The target was the bacterial Activator of Hsp90 ATPase homologue 1/2-like C-terminal domain-containing protein.

Target sequence: MKQHFDIFIRAPRQRVWATMLEAPTYEQWTSAFCEGSRFEGSWDPGARIRFLDPAGHGMVSEIAEHRPAEFVSIRHLGFIENGKEDTTSEAVRAWAPCYENYTFTEEAGGTRVNVVIDSFTGYEAMMADTWPRALASLKSLCERTN

Starting antibody Fv, numbered sequentially along each chain: VH: QVQLQESGPGLVKPSETLSLTCTVSGFPVGTANGHWVRQAPGKGLEWLGVILPTEVTIYNTPFTSRLTISVDTSKNQFSLKLSSVTAADTAVYYCARSINGALAHWGQGTLVTVSS VL: EIVLTQSPDFQSVTPKEKVTITCRASQSVFFKLHWYQQKPDQSPKLLIKHAKTLDSGIPSRFSGSGSGTDFTLTINSLEAEDAATYYCQQNYMYSFTFGQGTKLEIK

The predicted pose of the binder on its target:
Amino acid sequence: MKQHFDIFIRAPRQRVWATMLEAPTYEQWTSAFCEGSRFEGSWDPGARIRFLDPAGHGMVSEIAEHRPAEFVSIRHLGFIENGKEDTTSEAVRAWAPCYENYTFTEEAGGTRVNVVIDSFTGYEAMMADTWPRALASLKSLCERTN
Amino acid sequence: QVQLQESGPGLVKPSETLSLTCTVSGFPVGTANGHWVRQAPGKGLEWLGVILPTEVTIYNTPFTSRLTISVDTSKNQFSLKLSSVTAADTAVYYCARSINGALAHWGQGTLVTVSS
Amino acid sequence: EIVLTQSPDFQSVTPKEKVTITCRASQSVFFKLHWYQQKPDQSPKLLIKHAKTLDSGIPSRFSGSGSGTDFTLTINSLEAEDAATYYCQQNYMYSFTFGQGTKLEIK
């Protein structure tokens, strides 16, 4: 099921893009999903990327599309449990692949970030609570002067 | 050497605002997730909310209209305000710091009684 | 809201016995579940983090297991000092909740 979120950020697209994807600030704004959230891998088109918590659990994904400061599409392929990838089990096949897409649009005085995600059944309300908070954290990082 | 310590009035009248401060040492308050948790006498633990290093706040749903958590980095403190209190808000209030989602460091707790 | 239900609420135990406490989540919290010990008039103390990892300084007689919705805290060879109330807590997507607690008393 697709869910849509957006936020207006008073910063140029290039700054918003860099803040979202670079490891130090990525870890800060995504901590709204889970404390200690991080990634391993590359944002290059077609690259494999792993999104991990401190225990080594998370998602294995690939970058379906990467247009700097415009658009990035993450194609989620499976789960990671304690460092081990699962892209083939029946539990994973029930939902994979699913997408997490970001669009960055210039608007007067800043950038509008639009997020479109494929939500798991039963988690839609939790995503609706969490995504606005994560985007508020991203906005805060982008708009700080220090 | 991480320490957290709650301070504030131990008695608050009904309908008034409960106000507490957590003084932190051993780390800069602006780098951590700061939590408030309470425990009514003889009852379990109840999570109230958290303030993130970005100063974004997340509150437990029943408290969203009454709760404010804030941070003062110059004093290395974060604070709780709970408005419109009733006797049901009588509890021991703890401040805490999480590391990777686990509440690793806790203050000693302070009892706040709501009574006329 | 993710509800955590502990079992049992109360247990009277004999030293050196094995004790098992369960925590069931109303939906999957993956490995984002932690266990705390609280003695009378004290702050909670972290025991187990991320379902299975002992916090620093916690005796090896404590262990945690499980993932998803079903979690277990085990105390192998109970000691008198383990008389306390035990809580599970989850933090999936900052929806922090605690279980209702399990009180252990020594016979």

All structures and shifts in binding described here were computed, and none was checked by measurement.

The first candidate put lysine in place of heavy-chain Asn100, in CDR-H3, and this made for a worse predicted binder. A short, neutral amide had become a long, positively charged side chain. Neither version could be placed reliably on the target, so no contact explained the drop, and the starting sequence remained the working design.

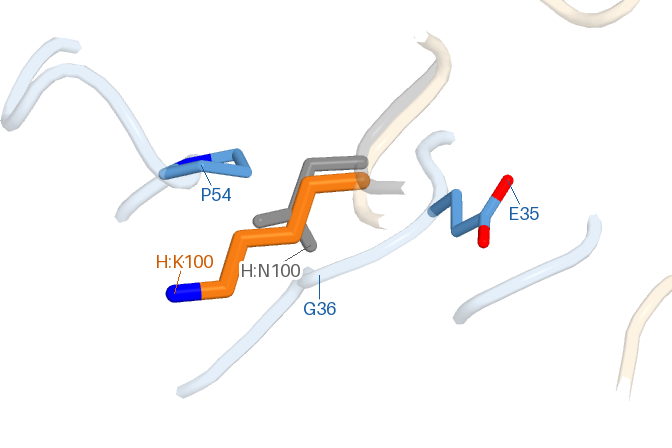
Lysine (orange) in place of heavy-chain Asn100 (gray), with target Glu35, Gly36 and Pro54 (blue). Dashes in these pictures mark polar contacts in a single prediction; some don't hold up in repeat predictions, and the text doesn't count them.

The second candidate combined serine in place of heavy-chain Thr54 with phenylalanine in place of light-chain Met93, which, per the model, probably lowered affinity. CDR-H2 lost a methyl group, while CDR-L3 traded a flexible side chain for a rigid ring. The binding orientation was still uncertain, and neither change could be blamed alone. Both were dropped.

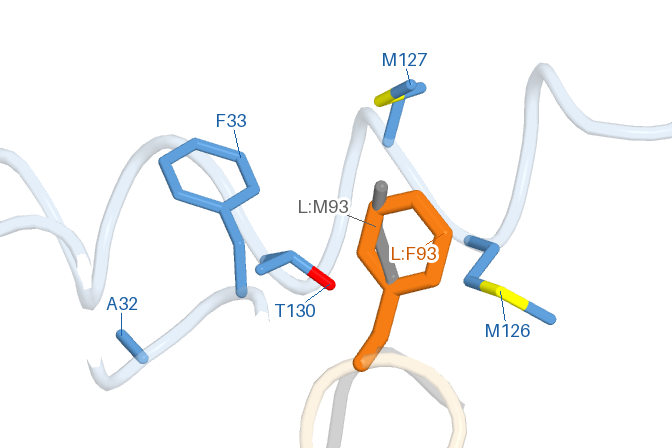
Phenylalanine in place of light-chain Met93, with target Phe33, Met126, Met127 and Thr130.

For tyrosine in place of heavy-chain Val56, in CDR-H2, the computed verdict was detrimental. A large aromatic ring may have been too much for this position, but there was no dependable complex in which to check that. Valine stayed.

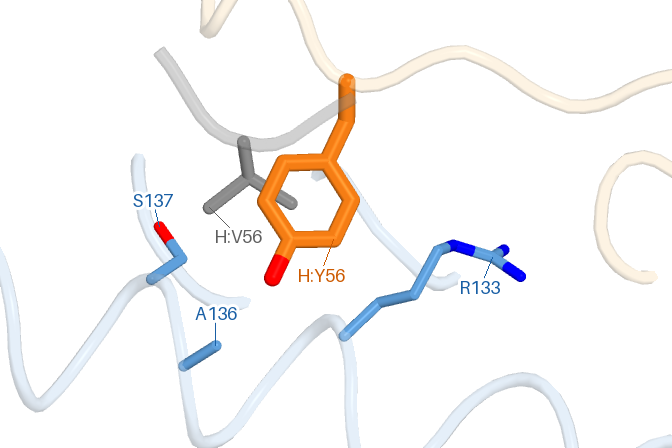
Tyrosine in place of heavy-chain Val56, with target Arg133, Ala136 and Ser137.

In silico, serine in place of heavy-chain Ile58 was expected to lower affinity. The change stripped hydrophobic surface from CDR-H2, although with the antibody's position unresolved, the loss could not be tied to a contact. The working design kept isoleucine.

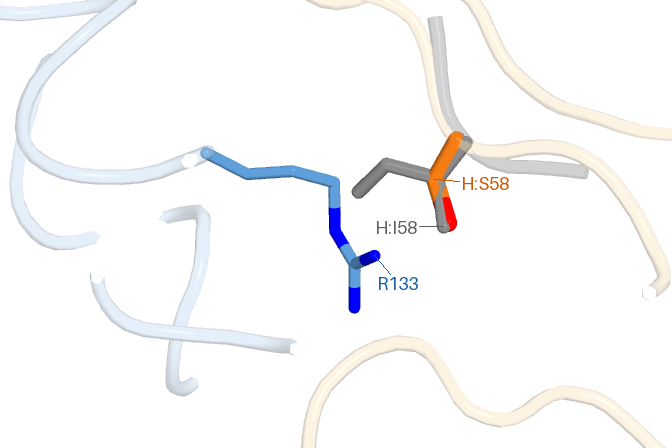
Serine in place of heavy-chain Ile58, with target Arg133.

Next came alanine in place of light-chain Phe31, in CDR-L1, and valine in place of light-chain Tyr94, in CDR-L3. Against the target, the pair made for a better predicted binder, and the antibody now settled into a credible orientation. The alanine just grazed target Ala55 and His57, and the valine lightly brushed target Ala32 and Phe33. Such faint contacts suggested that the benefit came from removing obstructive bulk, though which ring mattered was unclear. Both changes entered the working design.

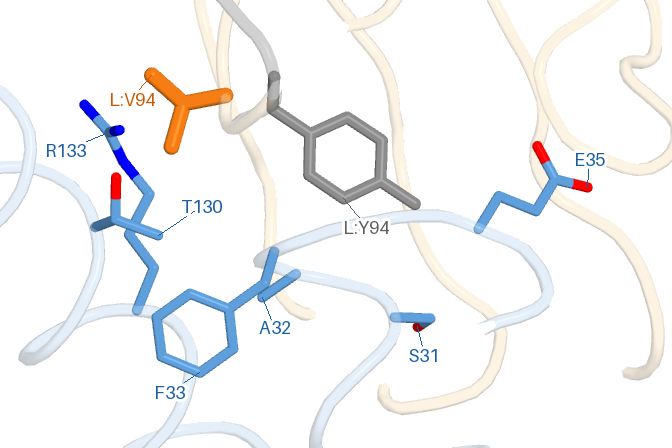
Valine in place of light-chain Tyr94, with target Ala32, Phe33, Thr130 and Arg133.

According to the model, arginine in place of heavy-chain Asn100, together with asparagine in place of light-chain Tyr92, probably lowered affinity sharply. In the working design, heavy-chain Asn100 lay against target Pro54 and made a backbone hydrogen bond to target Glu35, while the CDR-L3 tyrosine rested on target Met126. The candidate had no reliable placement. Losing the ring's contact with methionine was a plausible cause, but so was adding the bulky arginine. Neither change was kept.

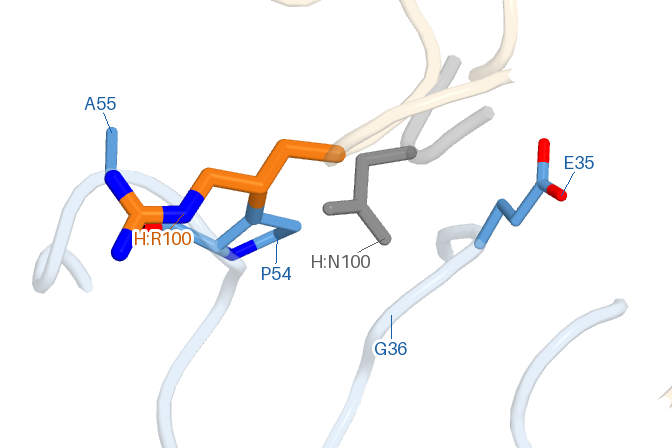
Arginine in place of heavy-chain Asn100, with target Glu35, Gly36, Pro54 and Ala55.

With tryptophan in place of heavy-chain Leu52, in CDR-H2, the predicted verdict was strongly detrimental. Leucine had sat against target Ala32, on a helix, and with tryptophan the complex was no longer well defined. The double ring was probably too large for so close an approach, and leucine remained.

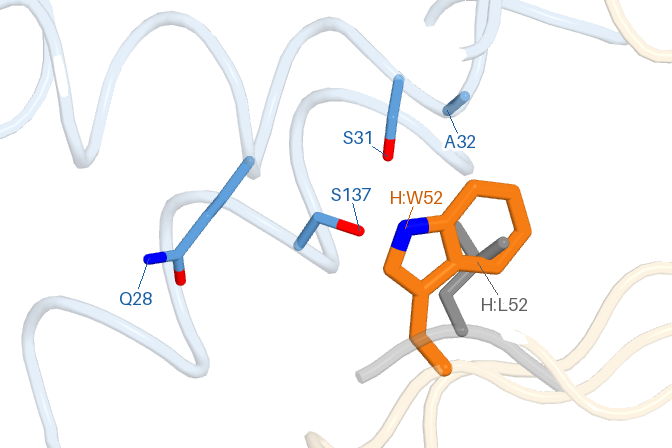
Tryptophan in place of heavy-chain Leu52, overlaid on the earlier design's pose, with target Gln28, Ser31, Ala32 and Ser137.

In silico, glycine in place of light-chain Val94 was expected to raise affinity greatly. Where valine had only skimmed target Ala32 and Phe33, glycine formed a backbone-to-backbone hydrogen bond with that phenylalanine. Light-chain Met93 also gained a backbone hydrogen bond to target Thr130, and light-chain Ile2, in the framework, came to rest on target Met126. Removing the side chain apparently let CDR-L3 move closer or bend more freely, so that its main chain could engage. Glycine was carried forward.

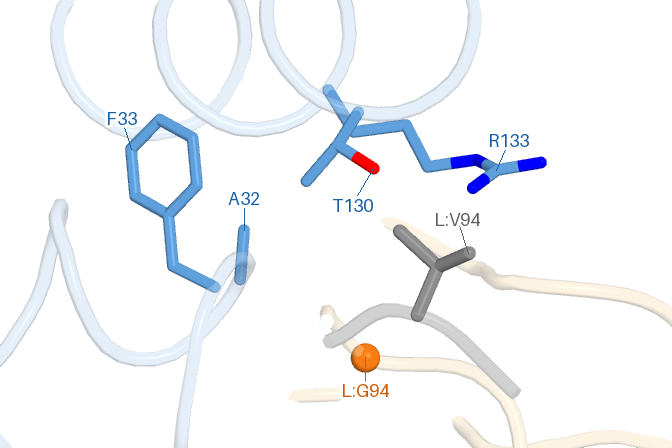
Glycine in place of light-chain Val94, with target Ala32, Phe33, Thr130 and Arg133.

Lysine in place of heavy-chain Asn100 then came up in this new background, and made for an essentially unchanged binder in the prediction. Lysine preserved both the backbone hydrogen bond to target Glu35 and the contact with target Pro54, so neither seemed to need asparagine's amide. Light-chain Ala31 gained packing against target His57, and light-chain Ser67 a hydrogen bond to target Glu81, without net benefit. Lysine's earlier cost thus appeared to depend on the surrounding sequence. Asparagine stayed.

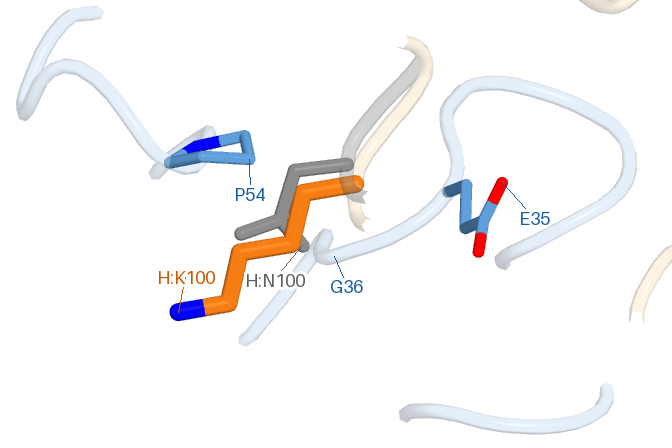
Lysine in place of heavy-chain Asn100, with target Glu35, Gly36 and Pro54.

Per the model, arginine in place of light-chain Ser95, in CDR-L3, probably boosted affinity. Serine had made no consistent contact, whereas arginine reached target Asp129, lying against it and forming a salt bridge. This also brought its positive charge near target Arg133, one helical turn away, but the attraction seemed to outweigh the repulsion. Arginine joined the working design.

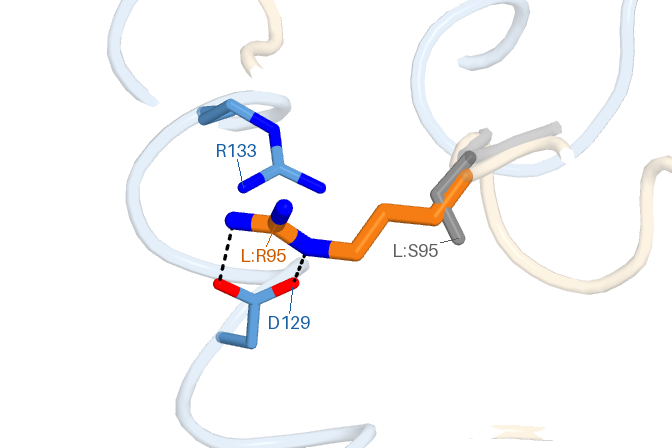
Arginine in place of light-chain Ser95, with target Asp129 and Arg133.

The candidate with leucine in place of heavy-chain Gly101, in CDR-H3, was computed to be much poorer. Glycine's backbone had hydrogen-bonded to Glu35 in a target loop, and with leucine no convincing binding mode remained. A side chain here probably crowded the glutamate or disfavored the backbone shape needed to meet it. Glycine was retained.

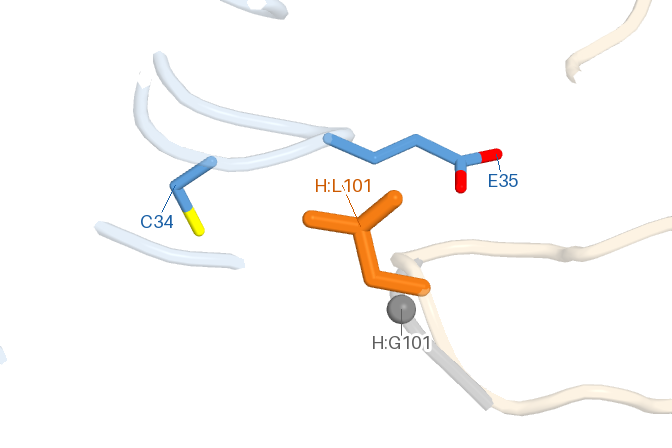
Leucine in place of heavy-chain Gly101, overlaid on the earlier design's pose, with target Cys34 and Glu35.

In silico, aspartate in place of light-chain Phe30, in CDR-L1, was expected to cut affinity severely. The ring had leaned on target Phe79, and without it the antibody could not be positioned with confidence. A short carboxylate is costly to take out of water and a poor partner for a hydrophobic ring, which may explain the loss. The change was discarded.

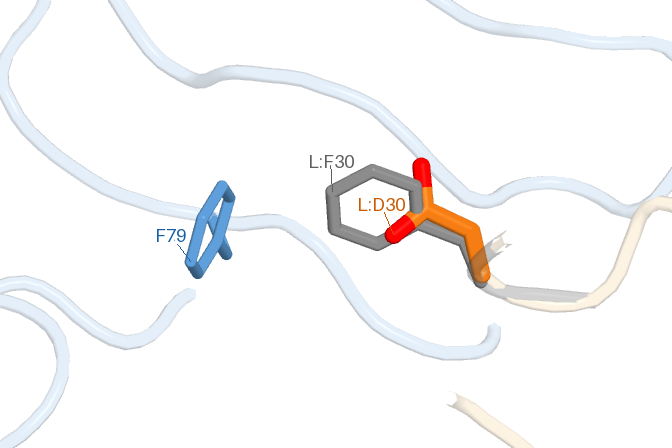
Aspartate in place of light-chain Phe30, overlaid on the earlier design's pose, with target Phe79.

Valine in place of heavy-chain Pro53, in CDR-H2, made for a better modelled binder. Proline had no lasting contact, but valine packed against target Gln28 and made a backbone hydrogen bond to target Arg144. Neighboring heavy-chain Thr54 also reached that glutamine, while heavy-chain Asn33 lost its packing against target Glu35. Freeing the backbone from proline's ring plausibly let the loop fit the target more closely. This candidate became the working design.

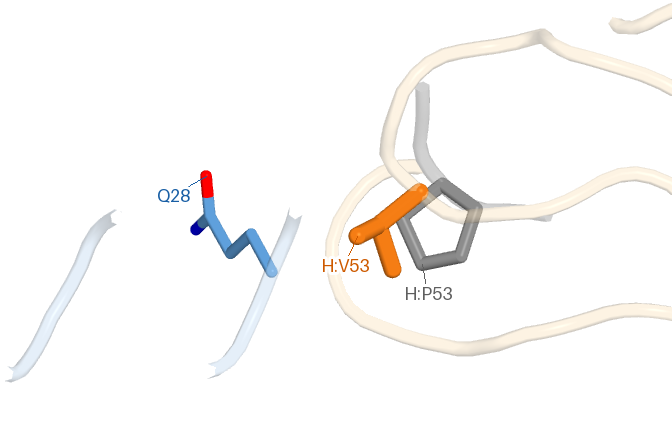
Valine in place of heavy-chain Pro53, with target Gln28.

Tryptophan in place of heavy-chain Leu52 was then tried beside the new valine and, by the model's estimate, probably lowered affinity. This time the complex stayed well defined, with the ring lying against target Ser31 and Glu35 instead of Ala32. Light-chain Gly94 switched its backbone partner from target Phe33 to Ala32, and light-chain Met93 lost its hydrogen bond to target Thr130. Extra bulk in the heavy chain seemed to have pushed CDR-L3 out of register, and leucine was kept.

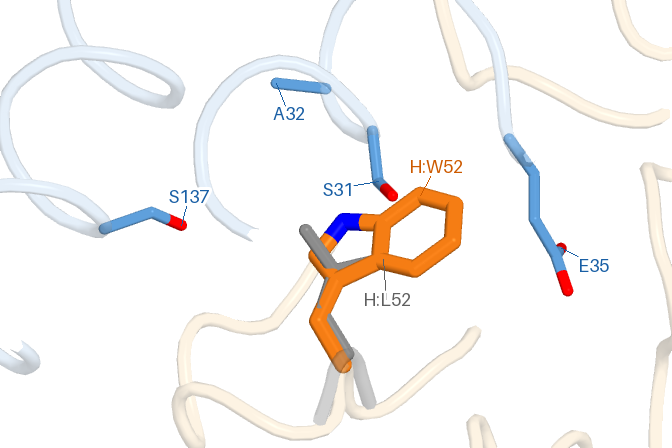
Tryptophan in place of heavy-chain Leu52, with target Ser31, Ala32, Glu35 and Ser137.

For serine in place of heavy-chain Ala32, in CDR-H1, the computed verdict was inconsequential. Neither residue held a contact with the target, so the added hydroxyl presumably had no partner there. The working design stayed as it was.

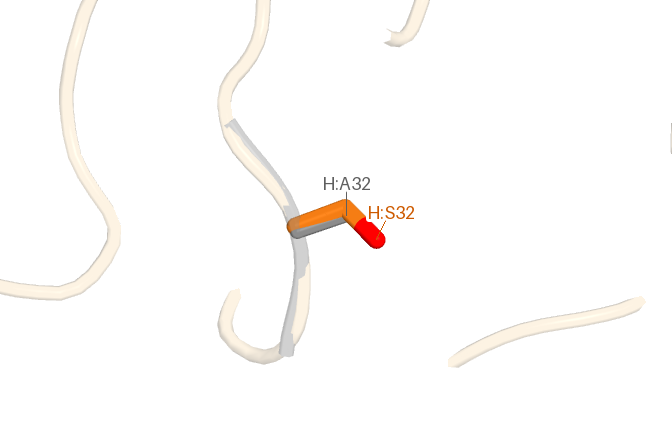
Serine in place of heavy-chain Ala32, with no target residue near enough to be drawn.

In silico, aspartate in place of light-chain Arg95 was expected to lower affinity. Reversing the charge exchanged the salt bridge to target Asp129 for one to target Arg133 and removed the pairing of positive charges, which looked attractive on paper. The contacts alone did not explain the decline, though the new carboxylate may have been disfavored by nearby target Asp129. Arginine remained.

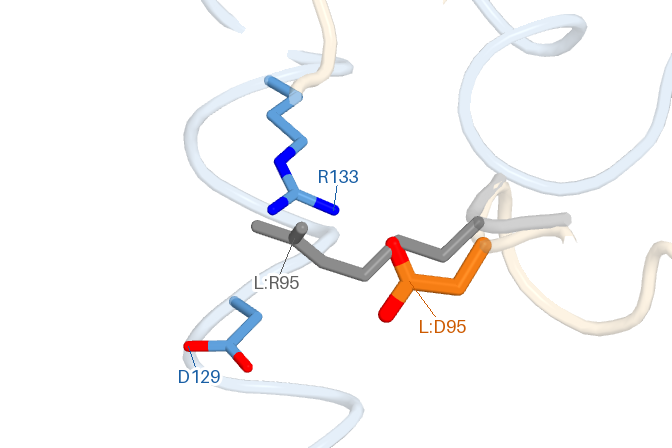
Aspartate in place of light-chain Arg95, with target Asp129 and Arg133.

The best design overall carried valine in place of heavy-chain Pro53, along with alanine, glycine and arginine in place of light-chain Phe31, Tyr94 and Ser95, respectively. It was predicted to bind far better than the start, through a confidently modelled interface.

Its sequence: VH: QVQLQESGPGLVKPSETLSLTCTVSGFPVGTANGHWVRQAPGKGLEWLGVILVTEVTIYNTPFTSRLTISVDTSKNQFSLKLSSVTAADTAVYYCARSINGALAHWGQGTLVTVSS VL: EIVLTQSPDFQSVTPKEKVTITCRASQSVFAKLHWYQQKPDQSPKLLIKHAKTLDSGIPSRFSGSGSGTDFTLTINSLEAEDAATYYCQQNYMGRFTFGQGTKLEIK

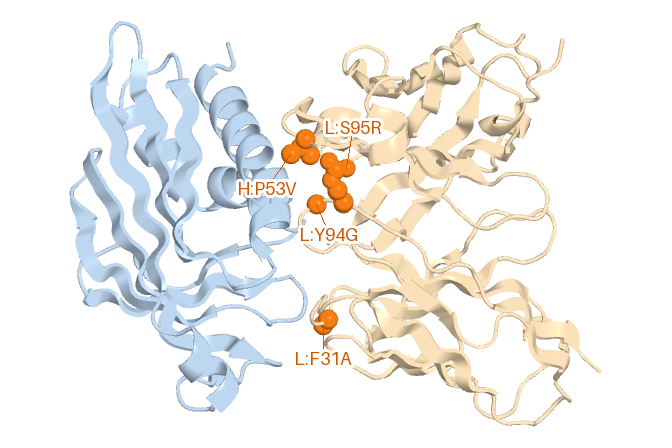
The whole final complex, with the target in pale blue, the binder in pale orange and the side chains that differ from the start as orange spheres.

Taken together, the predictions favored a binder that brought its backbone close to the target stretch from Ala32 to Glu35. That meant glycine at light-chain 94, bonding to target Phe33, and glycine at heavy-chain 101, which joined heavy-chain Asn33, Ser98 and Asn100 in hydrogen-bonding to target Glu35. Nearby, light-chain Lys32 formed a salt bridge with target Asp53 and light-chain His50 met target Pro54, although neither was varied.

Along the target's helices, the favored side chains were largely hydrophobic. Light-chain Tyr92 and Met93 between them covered target Phe33, Tyr123, Met126, Met127 and Thr130, though each was changed only as part of a pair. CDR-H2 did best with moderately sized residues: heavy-chain Leu52 on target Ala32, heavy-chain Val53 and Thr54 on target Gln28, and heavy-chain Val56 and Ile58 along target Arg133, with the threonine also hydrogen-bonding to target Ser137 and Ser140. The predictions further preferred arginine at light-chain 95, facing target Asp129, and phenylalanine at light-chain 30, even though its contact with target Phe79 was not among those of the final complex. They argued against bulk at heavy-chain 52, 56 and 101 or light-chain 94, proline at heavy-chain 53, serine at heavy-chain 58, and aspartate at light-chain 30 or 95.